Student: The target is a Roadblock/LAMTOR2 domain-containing protein from Malassezia, possibly just one domain of it: MASAVPRPGEAPDEAVQILAHLTQHRQVRGCVTLTTDGRVLWSGGAAFVAGEGEATDALERVVQFVRDMLDVVTRHVDEVEADDELSLLRVRTKKYELLVTPSQKYVLVVMQEPGSG
The binder is an antibody Fv, heavy chain then light chain: VH: EVQLQESGPSLVKPSQTLSLTCSVTGDYINMKTWSWIRKFPGNKLEYMGYITLFGKTYYHPSLKSRISITRDTSKNQYYLQLNSVTTEDTATYYCARGRLAYWGQGTSVTVSS VL: DIVLTQSPATLSVTPGDSVSLSCRASQSIFSPLHWYQQKSHESPRLLIKYAKKLQSGIPSRFSGSGSGTDFTLSINSVETEDFGMYFCQQSYGVLVTFGGGTKLEIK

Modelled complex:
């Protein structure tokens, strides 16, 4: 069972609620919401949350990987085409796929089975 | 369209801290790279540093002990703070979007007693 | 850090002359080298990015060449509006640097 608890004094965001629903899909291993400062706001799904609600070792590794990728991409994307910005970063490996979607308030991360669409 | 506007004092005394604001309109600062650059009276340019996604900063080595670049995403502003200024910090200061080239108009700062 | 050395420091020419401005990098940087023009009391204007890509709205008399360590900005038939400062900038490294500039002035 995925466990995600909002911080005290903070109502669950609609994006967090959507991600919690996505972790119920069979091809989704987990989801993460990062703040604009790159901190984990919410995490869910078996890849990132153990049965007792503890963060898995994979959570830290994936989040650090995402932070590093986004740092490089966002420094250069508008150097390829003027006034451009990142809308979606997709990484597919032999073992998993990451979908990374920045927004004004959050960075949304979905870890899923490779080739899930 | 994106507009960048520098603001702050035009005169600062030696040993004080120079503080400048860049106000950004027409875009959100949260997910992009934002820079500070200065031009000295002798027409030399120095890329002072930049702040990226998640608030990570990169500074020119000669300034690293004195410089701070920060942001306030709720005000859509980012800031330059340069401590312990001397007359050698007299320059025109520009804010810029990205590392290449969408520059503000610049603001002239003189460091003098 | 990557040092960019521009030469000459000053280039005095008559309108109609063709000129070349040099920028040398302290290490190989492939192609992320950019050229700017700055006239008095104006912000720098990007002319060429990635050594050779002329920017929209820049006259075709400007061109760039080079890769690695040696880069050149060329101006065919200098016009009176071309006088001013020219800077190279590298973005290969995490720390962006500028060259010392070349002043193009009327003879």
């Amino acid at each position: 069972m995925a466990s995600a608890v909002p911080r005290p004094g903070e109502a669950p965001d609609e994006a967090v609620q959507i991600l919690a629903h996505l972790t119920q899909h069979r091809q989704v291993r987990g989801c993460v919401t990062l703040t604009t400062d790159g901190r984990v706001l919410w995490s869910g799904g078996a890849a990132f949350v153990a049965g007792e609600g503890e963060a898995t070792d994979a959570l830290e590794r994936v989040v650090q990987f995402v932070r590093d990728m986004l740092d490089v991409v966002t420094r250069h994307v508008d150097e390829v085409e003027a006034d451009d910005e990142l809308s979606l970063l997709r990484v597919r490996t032999k073992k998993y796929e990451l979908l990374v979607t920045p927004s004004q308030k959050y960075v949304l991360v979905v870890m899923q089975e490779p080739g899930s669409g | 369209e994106v507009q960048l506007q520098e603001s702050g004092p035009s005169l600062v005394k030696p040993s004080q801290t120079l503080s400048l604001t860049c106000s950004v309109t027409g875009d959100y600062i949260n997910m992009k790279t934002w820079s500070w650059i200065r031009k000295f009276p002798g027409n030399k340019l120095e890329y002072m540093g930049y702040i990226t996604l998640f608030g990570k900063t990169y500074y020119h080595p000669s300034l690293k002990s004195r410089i701070s670049i920060t942001r306030d995403t709720s005000k859509n502003q980012y800031y330059l703070q340069l401590n312990s200024v001397t007359t050698e910090d007299t320059a025109t200061y520009y804010c810029a979007r990205g590392r290449l080239a969408y520059w503000g108009q610049g603001t002239s700062v003189t460091v003098s007693s | 850090d990557i040092v960019l050395t521009q030469s000459p420091a000053t280039l005095s020419v008559t309108p109609g002359d063709s000129v070349s401005l040099s920028c040398r990098a302290s290490q190989s940087i492939f192609s992320p080298l950019h050229w700017y023009q700055q006239k008095s009391h104006e912000s720098p204007r990007l002319l060429i990015k990635y050594a050779k890509k002329l920017q929209s709205g820049i006259p075709s008399r400007f061109s760039g060449s080079g890769s690695g360590t040696d880069f050149t900005l060329s101006i065919n038939s200098v016009e009176t509006e071309d006088f001013g400062m020219y800077f190279c900038q590298q973005s290969y490294g995490v720390l962006v640097t500028f060259g010392g500039g070349t002043k193009l002035e009327i003879k």
Where on the target does it sit, and how is that known?

Tutor: The modelled site centres on the target's helical stretch from R67 to V80. Beside it lie L34, P102 and V107 on strands, and the loops T35 to G38, E81 to L86, and S103 with Q104. It is a mixed surface: greasy spots at L70, P102 and V107, a basic R75, and many acids, including D71, E79, D83 and E85. Every structure and binding effect discussed here is computed, not measured. Residues are numbered sequentially along each chain.

Student: The first variant is heavy-chain M31G+Y58R+G98P+R99W. In the parent sequence, M31 in CDR-H1 rests against the target's P102 and V107, and Y58 in CDR-H2 hydrogen-bonds to D71. In CDR-H3, G98 only grazes D78, while R99 forms a salt bridge with E79 and a hydrogen bond with H76, despite sitting near the like-charged R75. Is the variant predicted to strengthen or weaken binding?

Tutor: Predicted to weaken it, by a large margin, so the parent sequence stays. The model gives no trustworthy placement, so new contacts can't be read. One likely factor is R99W, which swaps the positive charge facing E79 for a neutral ring, but four changes came together and none can be singled out.

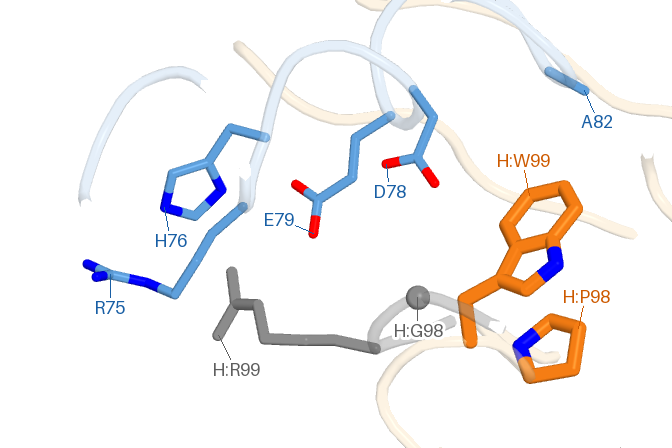
Heavy-chain R99W and G98P near target residues R75, H76, D78, E79 and A82, with the old side chains gray, the new ones orange and the target's residues blue. The close-ups each come from a single predicted structure, whose polar contacts are dashed; the text follows the consensus of the predictions, so the two can differ.

Student: Next is heavy-chain L100N plus light-chain Y50R. Both old residues, L100 in CDR-H3 and Y50 in CDR-L2, lie against the target's E79. Would this be a step backward for the binder?

Tutor: No, the prediction is more like standing still, and the parent sequence is kept. Light-chain R50 packs against E79 and V80 and hydrogen-bonds to their backbone, while heavy-chain N100 has no steady contact. Light-chain K53 gains a salt bridge with E81, but light-chain K49 loses its hydrogen bond to the backbone of E79. Perhaps the gains, which suit an acidic patch, are offset by the losses.

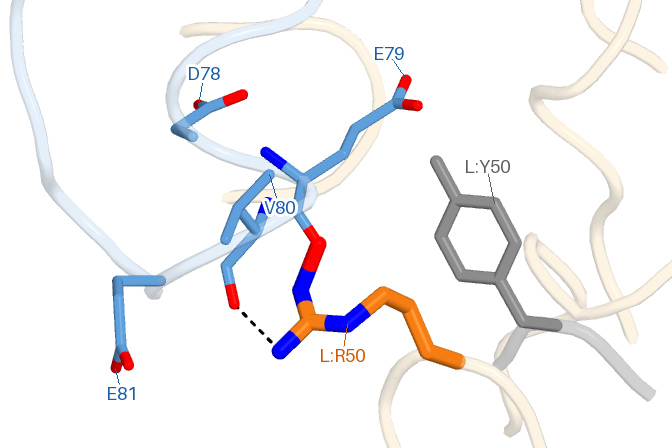
Light-chain Y50R near target residues D78, E79, V80 and E81.

Student: Now heavy-chain Y28I+F54L+Y58N+R99Y. Y28 in CDR-H1 rests on the target's Q104. F54 in CDR-H2 packs on T36, D37, G38, R67, L70 and V107, and pairs backbone to backbone with T36. Y58 and R99 have the roles already described. Does this strengthen binding?

Tutor: No, predicted binding gets much weaker, and the parent sequence stands. The modelled pose is too uncertain to list contacts. R99Y again gives up the positive charge beside E79, which may contribute, but the grouping hides each change's share.

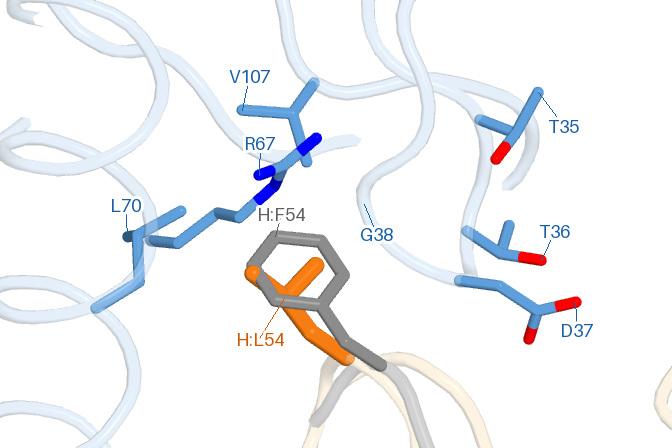
Heavy-chain F54L near target residues T35, T36, D37, G38, R67, L70 and V107.

Student: Then heavy-chain N30S+F54E. N30 in CDR-H1 touches the target's T36 and hydrogen-bonds to the backbone of Q104; F54 fills the spot I just described. Will the target be bound less tightly?

Tutor: Yes, far less tightly by prediction, so nothing is carried forward. No reliable pose emerges. A plausible reason is that F54E puts a negative charge where a greasy ring met L70 and V107, with the acidic D37 nearby. N30S might also matter; this variant can't separate them.

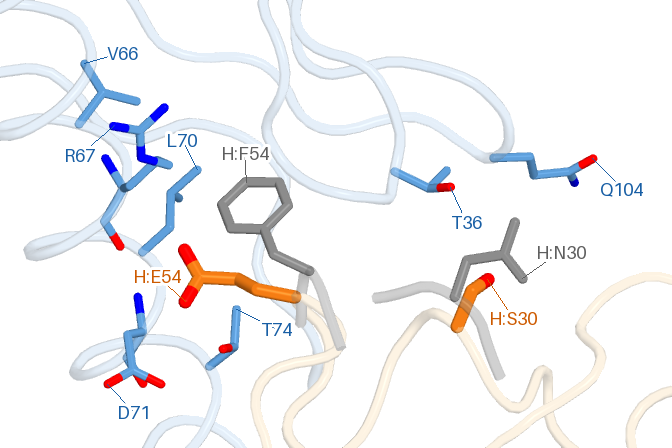
Heavy-chain F54E and N30S laid onto the parent's pose, near target residues T36, V66, R67, L70, D71, T74 and Q104.

Student: Heavy-chain Y58N comes alone. Y58 hydrogen-bonds to the target's D71. Is this change expected to increase affinity?

Tutor: No; a large decrease is expected, and the parent sequence keeps Y58. Because this is a single change, the predicted loss belongs to it. The model can't place the variant confidently, so the contacts don't show why. Asparagine is polar too, so the likelier issue is that it is smaller and lacks the aromatic ring.

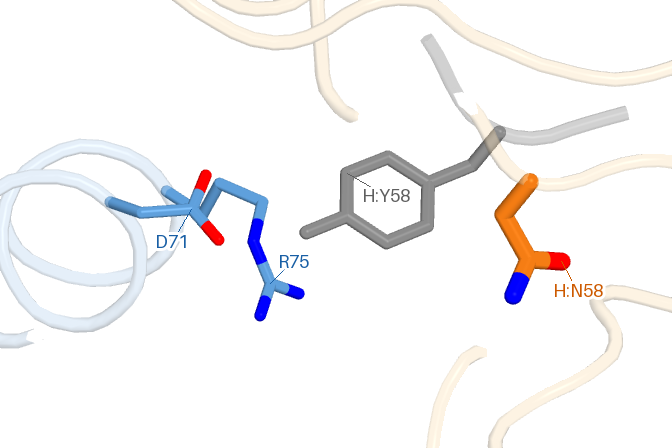
Heavy-chain Y58N near target residues D71 and R75.

Student: What about heavy-chain Y28S+K32H+Y58Q with light-chain I29V? Heavy-chain K32 in CDR-H1 packs on the target's E85 and forms a salt bridge with it. Heavy-chain Y28 touches Q104 and Y58 bonds to D71, while light-chain I29 in CDR-L1 has no steady contact. Does this make the binder stickier?

Tutor: No, much less sticky according to the prediction, and the parent sequence is unchanged. Again the interface can't be resolved. K32H may hurt because histidine is mostly neutral near physiological pH and so a poorer partner for E85, but the blame can't be divided among four changes.

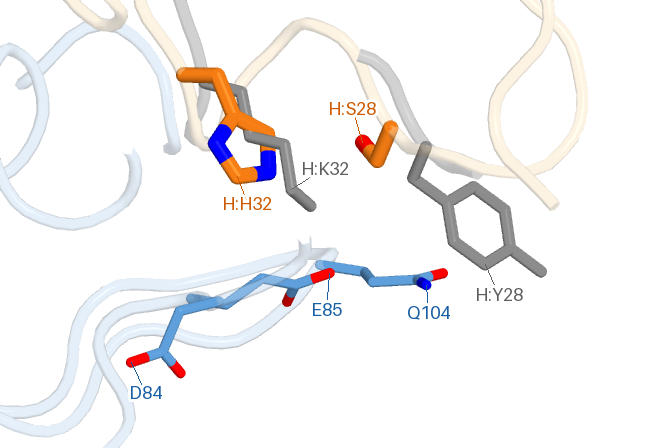
Heavy-chain K32H and Y28S near target residues D84, E85 and Q104.

Student: Heavy-chain K32R+T33L also works on CDR-H1. K32 has its salt bridge with the target's E85, and T33 only brushes T74 and R75. Is this variant predicted to strengthen or weaken binding?

Tutor: Predicted to strengthen it, plainly, so both changes enter the parent sequence. R32 now forms salt bridges with D78 and E85 and hydrogen-bonds to the backbone of D83 and D84, and L33 packs on R75. Some contacts go: heavy-chain Y50 and T52 no longer pack on R75, nor M31 on V107. Arginine can make more hydrogen bonds than lysine, which probably suits this acidic loop, though the pair was not tested separately.

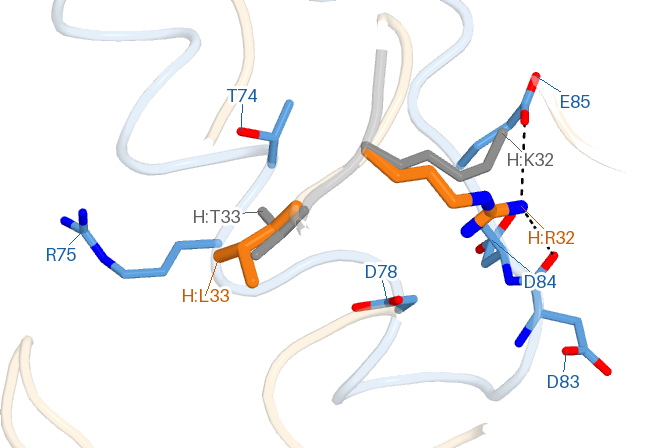
Heavy-chain K32R and T33L near target residues T74, R75, D78, D83, D84 and E85.

Student: On that new parent, heavy-chain F54L is made alone. F54 still packs on the target's T36, D37, G38, R67, L70 and V107, with its backbone pairing to T36. Would F54L be a step backward?

Tutor: No, a step forward in the prediction, and L54 joins the parent sequence. Leucine packs on D37, G38, R67 and L70, a shorter list than before, while heavy-chain N30 gains a hydrogen bond to the backbone of S103. Those contacts don't fully explain the gain. A smaller side chain that is still greasy may simply fit better here.

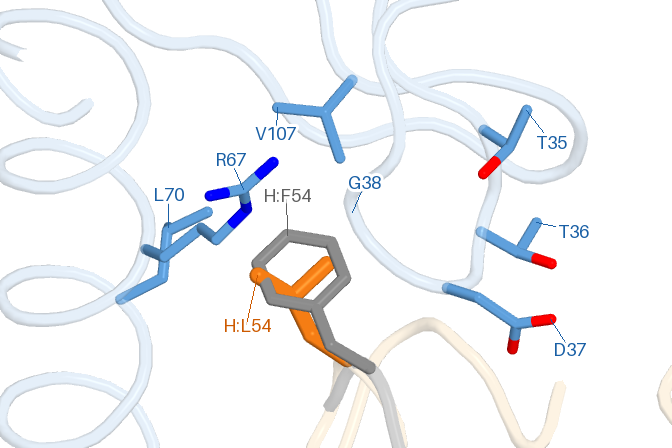
Heavy-chain F54L near target residues T35, T36, D37, G38, R67, L70 and V107.

Student: Next, heavy-chain N30T+Y58R. N30 now packs on the target's T36 and Q104 and hydrogen-bonds to the backbone of S103 and Q104; Y58 bonds to D71. Does this strengthen binding?

Tutor: No, predicted binding gets far weaker, and the parent sequence holds. The model leaves the contacts unresolved. Y58R removes the aromatic ring, as Y58N did alone, so it is a reasonable suspect, but N30T came with it.

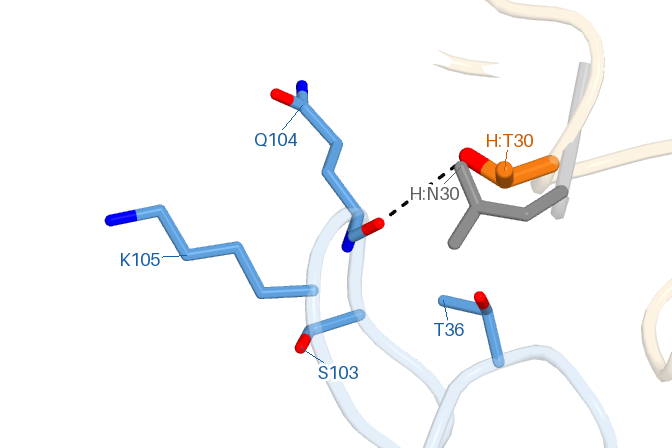
Heavy-chain N30T near target residues T36, S103, Q104 and K105.

Student: Heavy-chain G98E with light-chain S91P touches both CDR3 loops. The old residues do little: G98 grazes the target's D78, and S91 grazes E79. Will the target be bound less tightly?

Tutor: Yes, much less tightly by prediction, so the parent sequence keeps both old residues. No dependable pose is available. G98E brings a negative charge close to D78, and like charges repel, which is a likely part of the problem. The effect of S91P remains unknown.

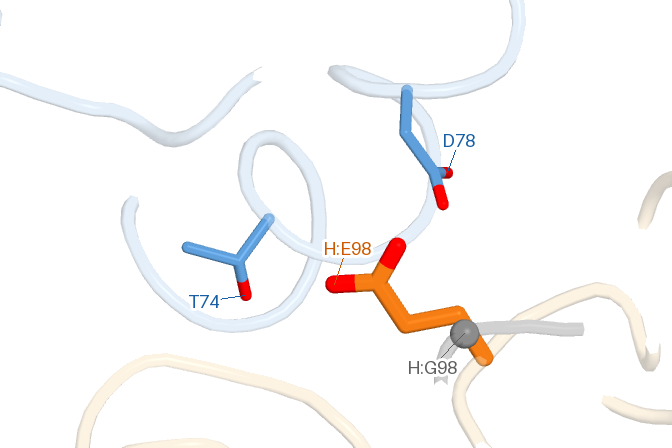
Heavy-chain G98E near target residues T74 and D78.

Student: Then heavy-chain N30T+G55A+L100I with light-chain S31T. Heavy-chain N30 has its contacts with T36, S103 and Q104, and L100 packs on the target's E79. Heavy-chain G55 in CDR-H2 and light-chain S31 in CDR-L1 have no steady contact. Is an increase in affinity expected?

Tutor: Yes, a plain increase is expected, and all four changes enter the parent sequence. T30 keeps its packing on T36 and its hydrogen bond to the backbone of Q104, but loses the one to S103. A55 now packs on D37, I100 still packs on E79, and light-chain T31 still touches nothing steadily. The small extra contact from A55 may help, though the four effects can't be separated.

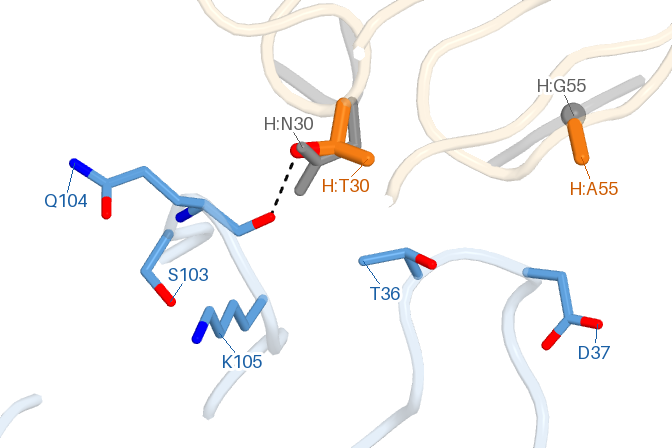
Heavy-chain N30T and G55A near target residues T36, D37, S103, Q104 and K105.

Student: Heavy-chain Y28Q+L33Y returns to CDR-H1. Y28 rests on the target's Q104, and L33 packs on R75. Does this make the binder stickier?

Tutor: No, far less sticky in the prediction, and the parent sequence is kept. The placement is too unsure to read. L33Y puts a much bulkier side chain at a spot where leucine is accommodated, so crowding is possible, but Y28Q could be equally responsible.

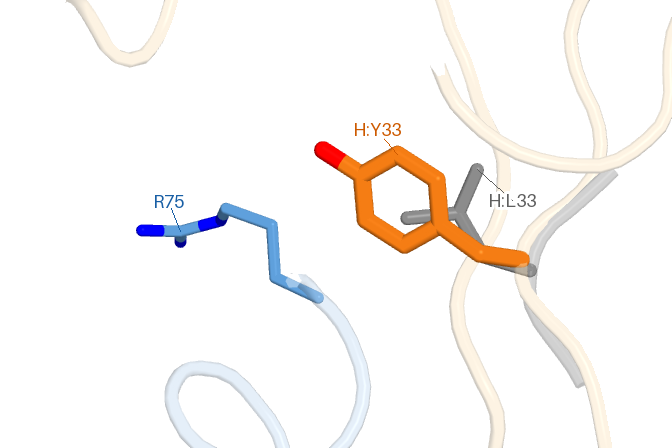
Heavy-chain L33Y near target residue R75.

Student: Heavy-chain Y50E+T52N+L53S+R99H changes three CDR-H2 residues and one in CDR-H3. Y50 hydrogen-bonds to the target's R75, T52 barely reaches D71, L53 packs on T74, and R99 packs on R75 while keeping its salt bridge with E79. Is binding predicted to strengthen or weaken?

Tutor: Predicted to weaken, and heavily, so the parent sequence remains. No contacts can be assigned with confidence. R99H probably weakens the charge pairing with E79, since histidine is mostly neutral, but any of the four could share the cost.

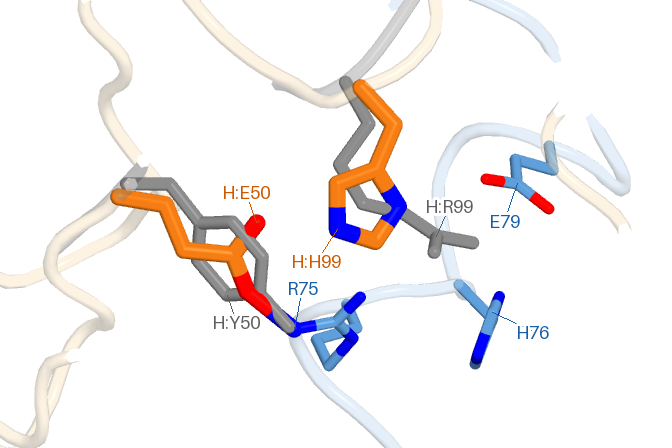
Heavy-chain R99H and Y50E near target residues R75, H76 and E79.

Student: Heavy-chain T52G with light-chain V94A trims two side chains. T52 barely reaches the target's D71, and V94 in CDR-L3 packs on R75. Would this be a step backward?

Tutor: No, a plain step forward by prediction, and both changes are carried on. G52 has no steady contact and light-chain A94 still packs on R75. Meanwhile heavy-chain Y50 now packs on and hydrogen-bonds to D71 and also packs on R75, while heavy-chain Y58 gives up its contacts with D71. Perhaps the smaller residues leave room for Y50 to settle; which change matters more is unknown.

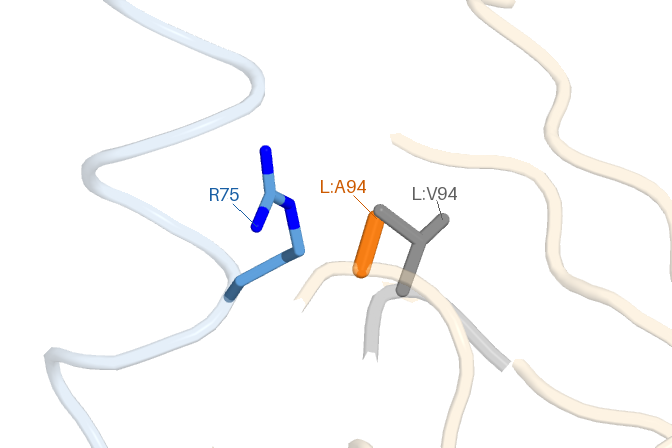
Light-chain V94A near target residue R75.

Student: Heavy-chain L53G is a single change. L53 packs on the target's L70, T74 and P102. Does it strengthen binding?

Tutor: No, predicted binding gets much weaker, and this loss belongs to L53G alone. The parent sequence keeps L53. G53 offers only a backbone hydrogen bond to T74. Heavy-chain L33 and L54 pick up packing on T74 and T36, but T30 loses its hydrogen bond to Q104, and M31 no longer packs on E85 or S103. The likely reason is the missing greasy side chain over L70 and P102.

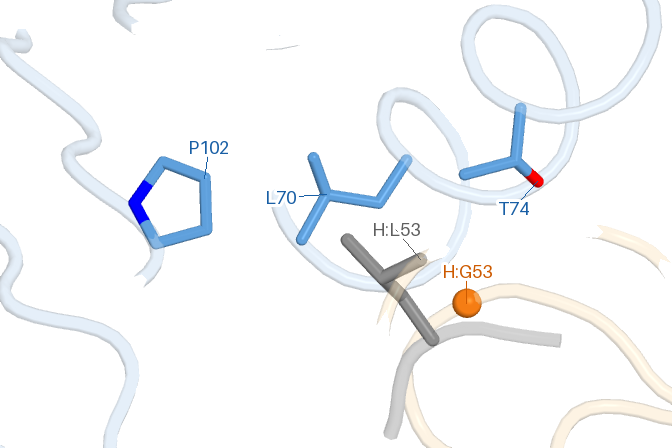
Heavy-chain L53G near target residues L70, T74 and P102.

Student: And heavy-chain Y50F+L53Y+R97K with light-chain A94T? Heavy-chain Y50 bonds to and packs on the target's D71 and R75, L53 covers L70, T74 and P102, and R97 in CDR-H3 forms a salt bridge with D83. Light-chain A94 packs on R75. Will the target be bound less tightly?

Tutor: Yes, far less tightly by prediction, so the parent sequence is unchanged. Yet many contacts survive: K97 keeps the salt bridge with D83, Y53 adds V107 and a hydrogen bond to the backbone of S103, and light-chain T94 hydrogen-bonds to R75. F50 packs only on R75, and heavy-chain L54 loses L34 and V107. Y50F removes the hydroxyl needed for hydrogen bonds to D71 and R75, a probable cost, but the contacts don't account for so large a drop.

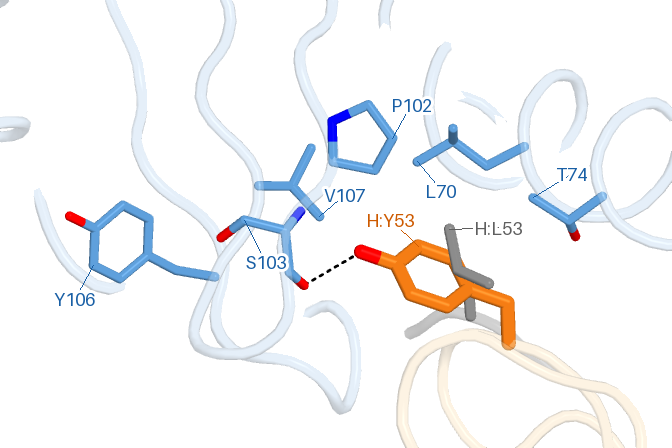
Heavy-chain L53Y near target residues L70, T74, P102, S103, Y106 and V107.

Student: So which sequence is best overall?

Tutor: The one that gained heavy-chain T52G and light-chain V94A. It is predicted to bind far better than the starting antibody, with moderate confidence in its interface. Heavy chain then light chain: VH: EVQLQESGPSLVKPSQTLSLTCSVTGDYITMRLWSWIRKFPGNKLEYMGYIGLLAKTYYHPSLKSRISITRDTSKNQYYLQLNSVTTEDTATYYCARGRIAYWGQGTSVTVSS VL: DIVLTQSPATLSVTPGDSVSLSCRASQSIFTPLHWYQQKSHESPRLLIKYAKKLQSGIPSRFSGSGSGTDFTLSINSVETEDFGMYFCQQSYGALVTFGGGTKLEIK

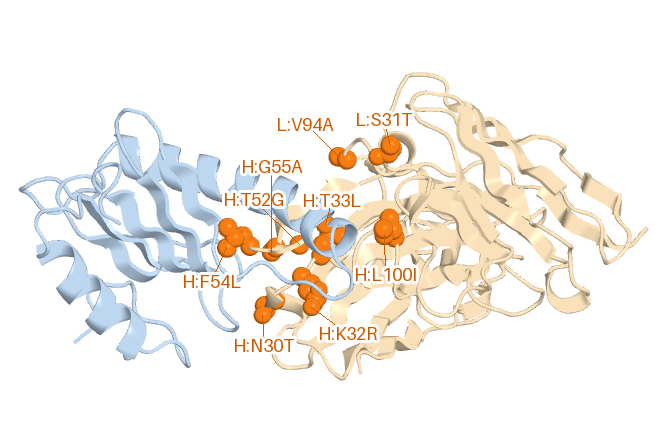
The whole final complex, with the target pale blue, the binder pale orange, and the side chains that differ from the start shown as orange spheres.

Student: What does this target want from a binder?

Tutor: The predictions favor a greasy centre ringed by positive charge. At heavy-chain 53 they favor leucine over the target's L70, T74 and P102: glycine alone costs a lot, and serine and tyrosine appear only in losing groups. At heavy-chain 54 leucine beats phenylalanine in a direct comparison, while glutamate fares badly alongside N30S.

Heavy-chain 58 favors tyrosine. Asparagine alone is costly, and glutamine and arginine fail in company, even though Y58 has no listed contact in the final model. Tyrosine at heavy-chain 50 looks useful for D71 and R75, but its replacements were never isolated.

For the acids, arginine is favored at heavy-chain 32, facing D83, D84 and E85, and at heavy-chain 99, facing E79. Heavy-chain R97 pairs with D83, and lysine can keep that contact. The evidence at 32 and 99 comes from grouped changes, so it is suggestive only.

Small residues at heavy-chain 52 and light-chain 94, and leucine at heavy-chain 33, belong to winning groups. Light-chain 50 seems tolerant, since arginine there, with L100N, leaves predicted binding level. What to avoid, on this evidence, is stripping the greasy side chain from heavy-chain 53 or the ring from 58, and, more tentatively, placing negative charge at heavy-chain 54 or 98 or losing the positive charge at 99.